Client: The target is a Rubrobacteraceae sulfotransferase: MALVPARLDALLLRDRRRGCTARPYGGPPEGRRRDPPRLRDVVVYPPLVGDRLGRLLGGLHLDLARGDHRRTVFLAGTGRSGTTWLSGLVNHDRLYRNVFEPFHPGKVGALRGFRSKQYLRPDDRREEFLYPARRVLSGEVRSFWTDRGGALLARRRLVKDVRANLMLGWMADNFPGMPIVLLVRHPGAVVSSRLALEWRDNLDETMEQKELVEDHLLPMEAEILASTEPFERHLFLWCIDNYVPLKQFRPGGLHLCFYENLLLDPETELRRLFGFIGRDFDEGVLRRIGRPSPTSRRETRGDHDAEGWGRGTTGRQLERASEILGLFGLDRVYGEGATPDPSGARALMATGSA
The starting minibinder has 83 residues: MTEREQGQILFNLMYAEIEKYPNSLALFYDIMDADNSKERFKDVIFQLLDQIYIFMGIPFSDEEKEKIAKILYEIAMEFYKSQ

A model of the two together, with the target as the first chain:
Amino acid sequence: MALVPARLDALLLRDRRRGCTARPYGGPPEGRRRDPPRLRDVVVYPPLVGDRLGRLLGGLHLDLARGDHRRTVFLAGTGRSGTTWLSGLVNHDRLYRNVFEPFHPGKVGALRGFRSKQYLRPDDRREEFLYPARRVLSGEVRSFWTDRGGALLARRRLVKDVRANLMLGWMADNFPGMPIVLLVRHPGAVVSSRLALEWRDNLDETMEQKELVEDHLLPMEAEILASTEPFERHLFLWCIDNYVPLKQFRPGGLHLCFYENLLLDPETELRRLFGFIGRDFDEGVLRRIGRPSPTSRRETRGDHDAEGWGRGTTGRQLERASEILGLFGLDRVYGEGATPDPSGARALMATGSA
Amino acid sequence: MTEREQGQILFNLMYAEIEKYPNSLALFYDIMDADNSKERFKDVIFQLLDQIYIFMGIPFSDEEKEKIAKILYEIAMEFYKSQ
Repeated sequence: MALVPARLDALLLRDRRRGCTARPYGGPPEGRRRDPPRLRDVVVYPPLVGDRLGRLLGGLHLDLARGDHRRTVFLAGTGRSGTTWLSGLVNHDRLYRNVFEPFHPGKVGALRGFRSKQYLRPDDRREEFLYPARRVLSGEVRSFWTDRGGALLARRRLVKDVRANLMLGWMADNFPGMPIVLLVRHPGAVVSSRLALEWRDNLDETMEQKELVEDHLLPMEAEILASTEPFERHLFLWCIDNYVPLKQFRPGGLHLCFYENLLLDPETELRRLFGFIGRDFDEGVLRRIGRPSPTSRRETRGDHDAEGWGRGTTGRQLERASEILGLFGLDRVYGEGATPDPSGARALMATGSA
Repeated sequence: MTEREQGQILFNLMYAEIEKYPNSLALFYDIMDADNSKERFKDVIFQLLDQIYIFMGIPFSDEEKEKIAKILYEIAMEFYKSQ
């Protein structure tokens, strides 16, 4: 199964177990009180079952730390920032149970009550959000979507999610002792990637959240609501996703990691990251760096685009980008160059309380 | 094939995956070395059986899980002691 294309495997399973394969992961089955299967049904059910079971075991994690969110490292970043690549570096030795994108409300039923870009105030105690988040962060949620590859036994979890940036202050306040890593990537790279992939922006839905606007976006609200060009709308989303956590955390309250700095000086940046999450640095991770993300190519890594905005960005778009970044003070992080200024990010964090 | 022989096949498959990675193998020995090894090992087996349900559609009652966990623990402990 794990080595067989999902389409072929689904066809074989669908023929033999129609009711089971027609129902993707949606929680424990109710009303299915049949005669109990025997151990034989698991282990020696036709020769193909044994091979399938072996392949399944190679893709599972058995979580030895259920009930304890402090065994979780949370890796956040807005979509297209390289979080999947970085998660592979953090988990290069398969120390962690890999928990993929659990805060996807369309893929994880327990999180159905969350918005796609949910904002929560740090002191929000509503159990409709806390209960599902506690279950995810303590390792109690499993699904076909979240459980992706790894070592069979693990006592630590690595949660990677691109939908959680507006909840990081809330997580820090409600789940103390869980290290939070925020990956930030050049806004031009992120916006260009989203436009090339024809991502639908969710800016209007994001702005429907009254508490988000009241707490963080009032000075920018008119400009955000007036935006109509896809380039500008995706840039506003990038700004919101990164501005909010930077304003909520003081330096050291989370680990801030920049994609470009990981590429330029990976050993230094990974030593800092591993130190923050309580791990000894293993030089084996440096062998993994030669496998960049699918969107990162040698010819595009700052070789030609000094600003990181890409060759197709017009002068008008660059002018608007400078204005939009300036509204959030994020022009101090990503100015005219292709690389970030961490001191600009620290200046924004100087007003944080987390 | 007896239930014990079926349990041996399942344990062998599990151990083959466990020993691929030093961190996973160290955790297995930590489990079997513990004073409460039976309880810790049962938790591992219950998680395994839950995931077999998720991915293969084969459900187990709590009674069945207890029985399977007991058989696998005896096999794992015999293996561990032979090391």
Where does it sit?

Consultant: On a leucine-rich target surface, including Leu53, Leu56, Leu62 and Leu153, bordered by Arg66, Arg94 and Arg142. Every structure and outcome here is a computed prediction, not a measurement. Residues belong to the binder unless I assign them to the target.

Client: Gln6, in helix 1, touches target Leu39, Arg40, Val43 and Val44. What is the net effect of Q6K?

Consultant: Essentially none is predicted, so the baseline, our best design so far, stays. The binder shifts, and Lys6 pairs with target Asp9 and touches Leu12, apparently an even trade.

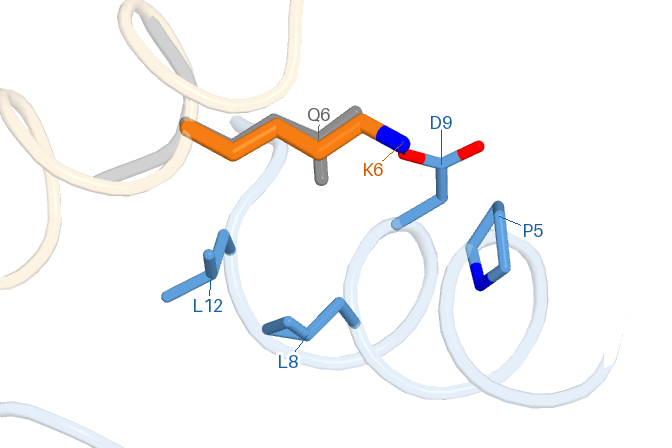
Q6K near target Asp9 and Leu12, with the old binder overlaid on the new pose (old side chain gray, new orange, target blue). Dashes in these pictures mark polar contacts in a single prediction; the description keeps to bonds found in a majority of the models.

Client: Leu13, in helix 1, rests against target Leu53. Does L13A weaken the hold?

Consultant: No, the predicted hold is firmer, making this the baseline. Ala13 keeps that contact, while the binder moves and Ile68 reaches target Val4. A smaller side chain may allow closer seating.

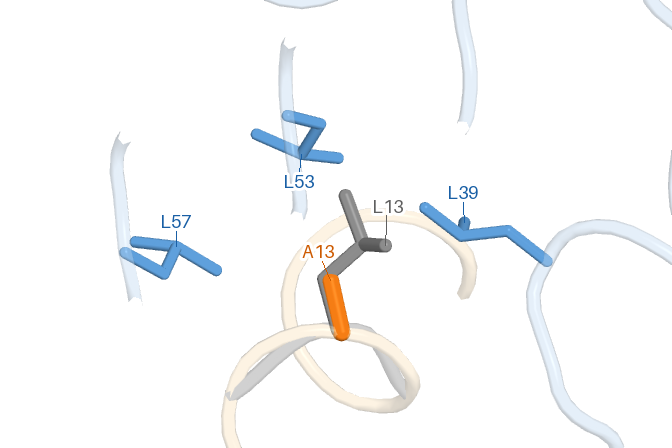
L13A near target Leu53 and Leu57, with the old binder overlaid on the new pose.

Client: Ala13 touches target Leu53, and Glu19 has no steady partner. Would A13V+E19D leave binding unaffected?

Consultant: No, predicted binding drops, and the baseline stays. No reliable pose emerges. Valine and aspartate both favor helices less than the residues they replace, so either could contribute.

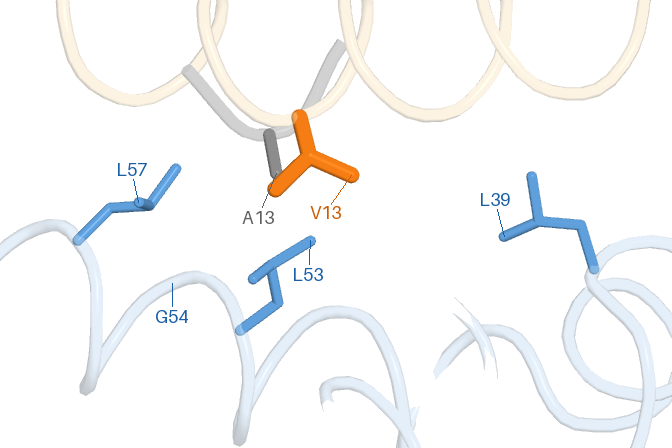
A13V near target Leu53, Gly54 and Leu57.

Client: Gln47, in helix 3, lies against target Leu62 and Arg66, and hydrogen-bonds to target Arg142 and the Asp63 backbone. Evaluate Q47W.

Consultant: Predicted affinity decreases sharply, so Gln47 stays. The variant cannot be placed with confidence. Tryptophan probably cannot reproduce the amide's hydrogen bonds, and may be too bulky.

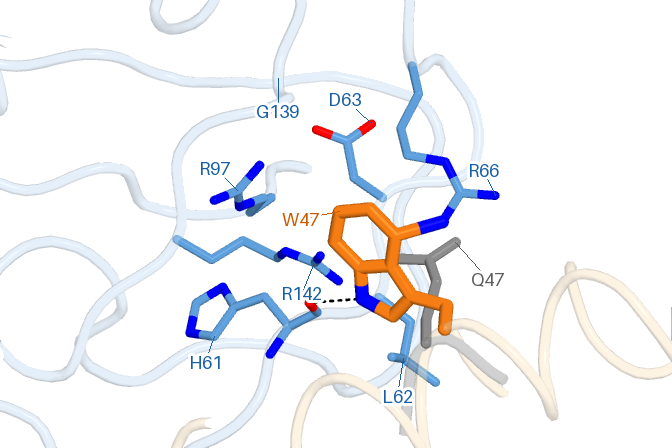
Q47W near target Asp63, Arg66 and Arg142.

Client: Gln51, one turn along, touches target Leu60 and Arg142 and bonds to the target's His61 backbone. Does Q51A improve or worsen binding?

Consultant: It improves predicted binding and joins the baseline. Ala51 keeps only target Leu60. The pose shifts, bringing Ile54 and Phe55 against target Arg142, though Ala13 and Ile68 lose contacts. Shortening this residue may let its neighbors pack better.

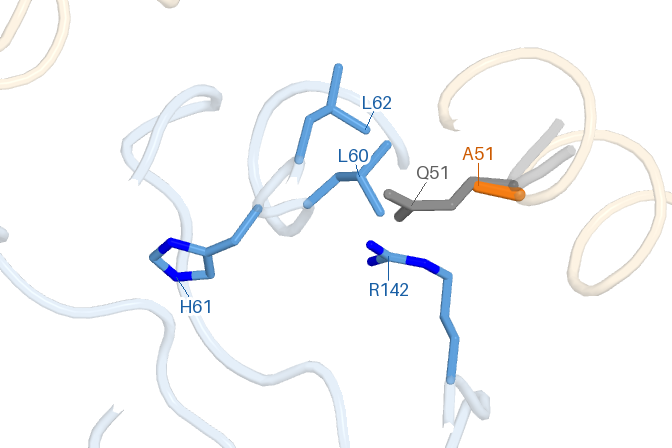
Q51A near target Leu60, His61 and Arg142.

Client: Gln6 now contacts target Asp9 and Leu12, while Tyr21, in a loop, touches target Arg94 and Ala151. How would you categorize Q6K+Y21N?

Consultant: As affinity-enhancing in the prediction, so both mutations carry forward. Lys6 forms a salt bridge with target Asp9, and Asn21 bonds to the backbones of target Arg94 and Gly150. Q6K alone looks neutral, which hints at Asn21, but that step uses a different baseline, so credit remains unsettled.

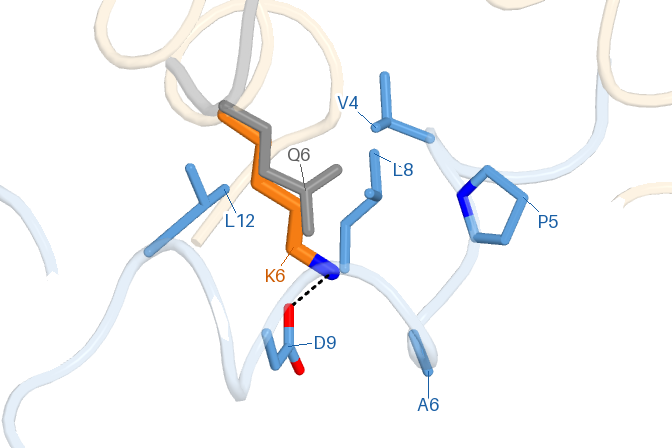
Q6K near target Val4, Asp9 and Leu12.

Client: Glu19 grazes target Arg38, and Asn36, in a loop, has no steady partner. What is the net effect of E19K+N36D?

Consultant: A predicted gain in binding, and both enter the baseline. Neither new residue makes a lasting target contact, so the contacts do not explain it.

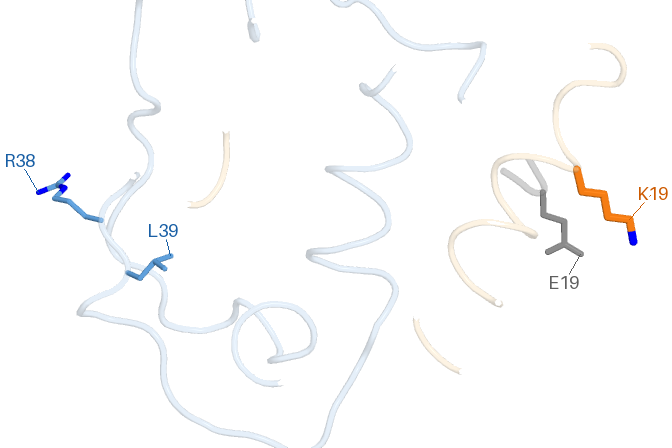
E19K near target Arg38 and Leu39.

Client: Pro59, in the loop after helix 3, bonds through its backbone to target Arg7. Does P59I reduce the hold?

Consultant: Yes, the predicted hold is greatly reduced, so Pro59 stays. Ile59 only brushes target Arg52, the binder shifts, and Lys20, Asn21 and Ser24 each lose a hydrogen bond. Proline's rigidity may keep the loop, and with it the binder, aligned.

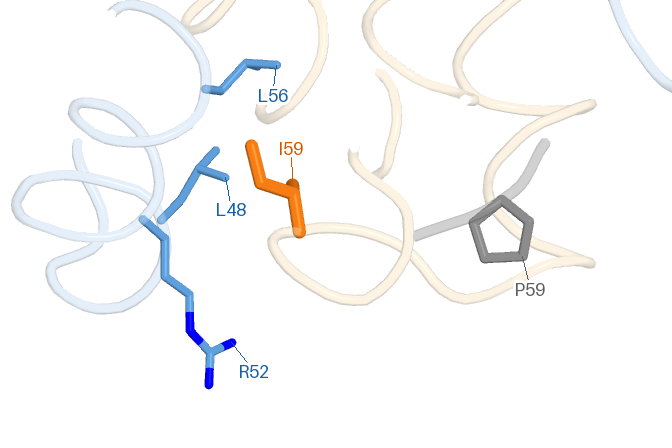
P59I near target Arg52 and Leu56, with the old binder overlaid on the new pose.

Client: Glu3, early in helix 1, rests on target Pro5. Would E3Q leave binding unaffected?

Consultant: Yes, predicted binding is essentially unchanged, and the baseline stands. Gln3 skims target Val4, and the charge here seems to matter little.

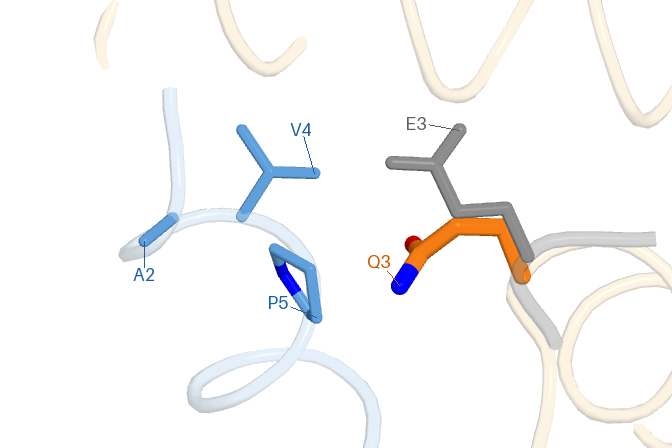
E3Q near target Val4 and Pro5.

Client: In helix 3, Tyr53 has no steady partner, while Met56 touches target Leu11, Arg52 and Leu56. Evaluate Y53K+M56I.

Consultant: Predicted affinity decreases, so neither is kept. Lys53 finds no steady partner and Ile56 retains the same neighbors. Ile52 gains target Leu53 as Leu10 loses it, and Asn21 loses its bond to target Gly150. Altered packing may be responsible, through either mutation.

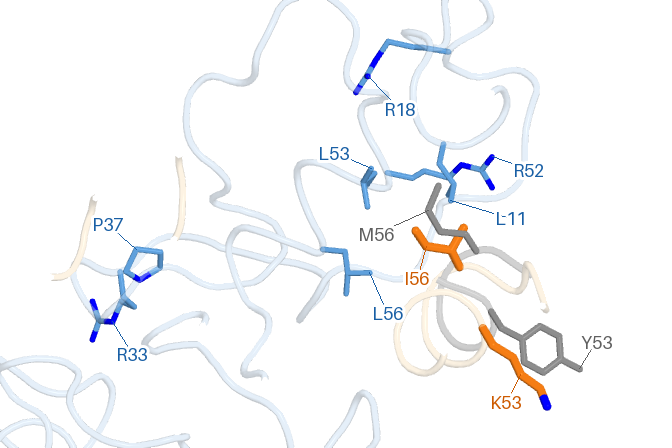
Y53K+M56I with target Leu11, Arg52 and Leu56.

Client: Ile54, also in helix 3, leans on target Arg142. Does I54E improve or worsen binding?

Consultant: Neither; the prediction looks neutral, and Ile54 stays. Glu54 forms a salt bridge with that arginine, which may merely repay the cost of taking the charges out of water.

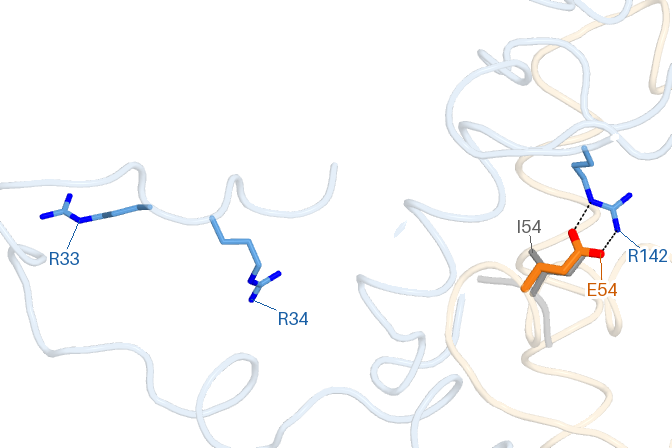
I54E near target Arg33, Arg34 and Arg142.

Client: Phe28, in helix 2, only just reaches target Leu153. How would you categorize F28L?

Consultant: As affinity-reducing in the prediction, so Phe28 remains. Leu28 makes the same faint contact, but Ser24 loses its bond to the target's Leu152 backbone. The ring may support the binder's own packing.

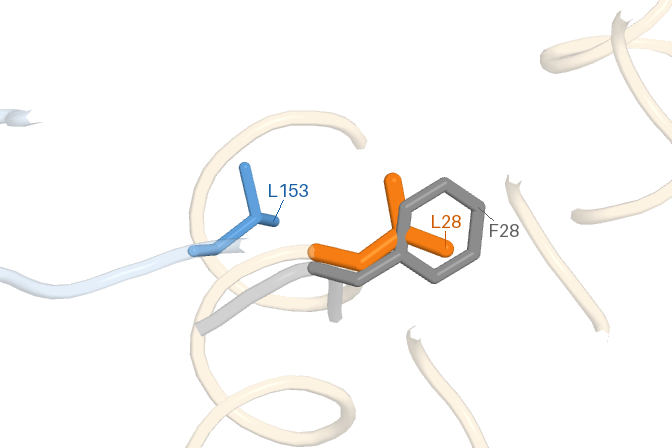
F28L near target Leu153.

Client: Asn21 bonds to the backbones of target Arg94 and Gly150, and Leu48, in helix 3, touches target Leu62. What is the net effect of N21E+L48W?

Consultant: A large predicted loss in binding, so the baseline holds. Glu21 pairs with target Arg94 and bonds to the target's Leu152 backbone, while Trp48 touches target Leu57, Leu60 and Leu62. However, the pose shifts, and the hydrogen bonds from Lys20 and Asn21 disappear. Either mutation may disturb the fit despite the added contacts.

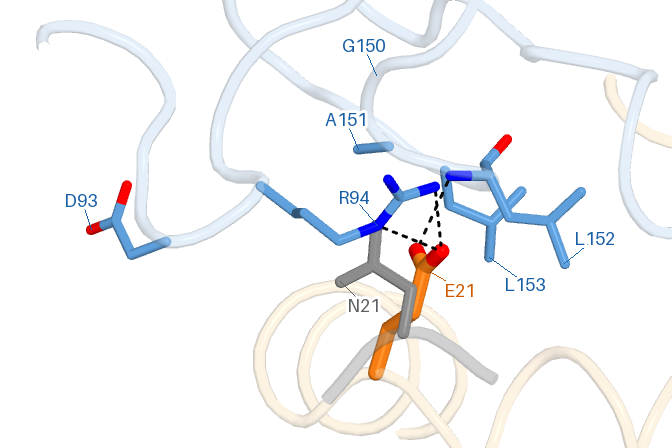
N21E near target Arg94, Gly150 and Leu152.

Client: Ser24, in helix 2, bonds to the backbones of target Leu152 and Leu153. Does S24F weaken the hold?

Consultant: Yes, the predicted hold is far weaker, and Ser24 stays. There is no dependable pose. Phenylalanine lacks serine's hydroxyl and probably cannot fit so close to the target backbone.

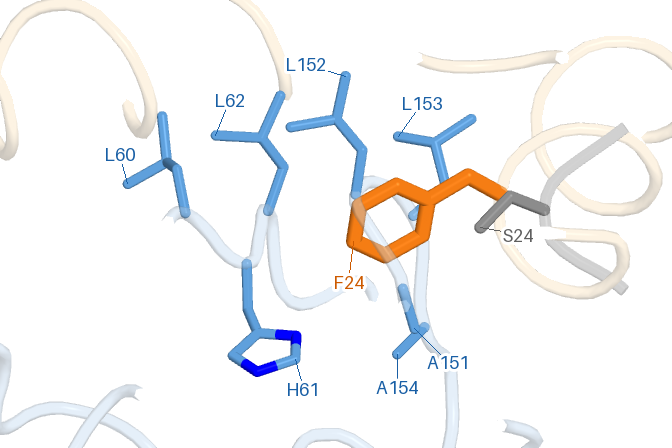
S24F near target Leu152 and Leu153, with the variant overlaid on the earlier pose.

Client: Which design is best overall?

Consultant: The one carrying Q6K+L13A+E19K+Y21N+N36D+Q51A, predicted to bind far better than the start, with a confidently modelled interface: MTEREKGQILFNAMYAEIKKNPNSLALFYDIMDADDSKERFKDVIFQLLDAIYIFMGIPFSDEEKEKIAKILYEIAMEFYKSQ

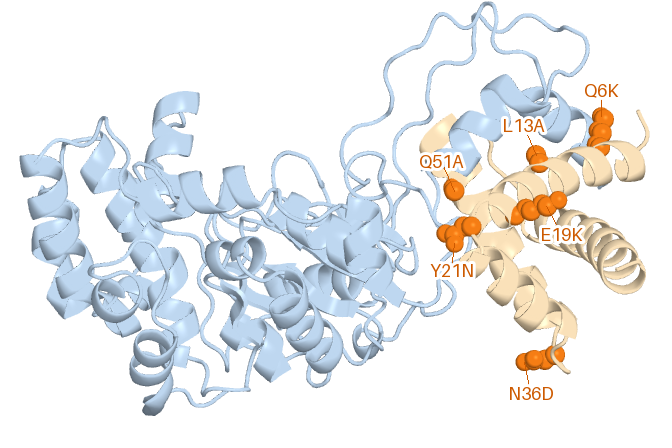
The final complex, with the target pale blue, the binder pale orange and mutated side chains as orange spheres.

Client: What does this target want from a binder?

Consultant: The predictions favor a hydrophobic face over the target's leucines, including Leu27, Val44, Leu48, Phe55 and Met56, with small alanines at 13 and 51. They favor polar side chains that reach the target backbone, especially Ser24 and Gln47, and probably Asn21. Lys6, Asp43 and Glu64 complement target Asp9, Arg66 and Arg7, while Pro59 and Phe28 appear to maintain the binder's shape. They disfavor bulky aromatics at 24 and 47, and an extra salt bridge does not by itself promise a gain.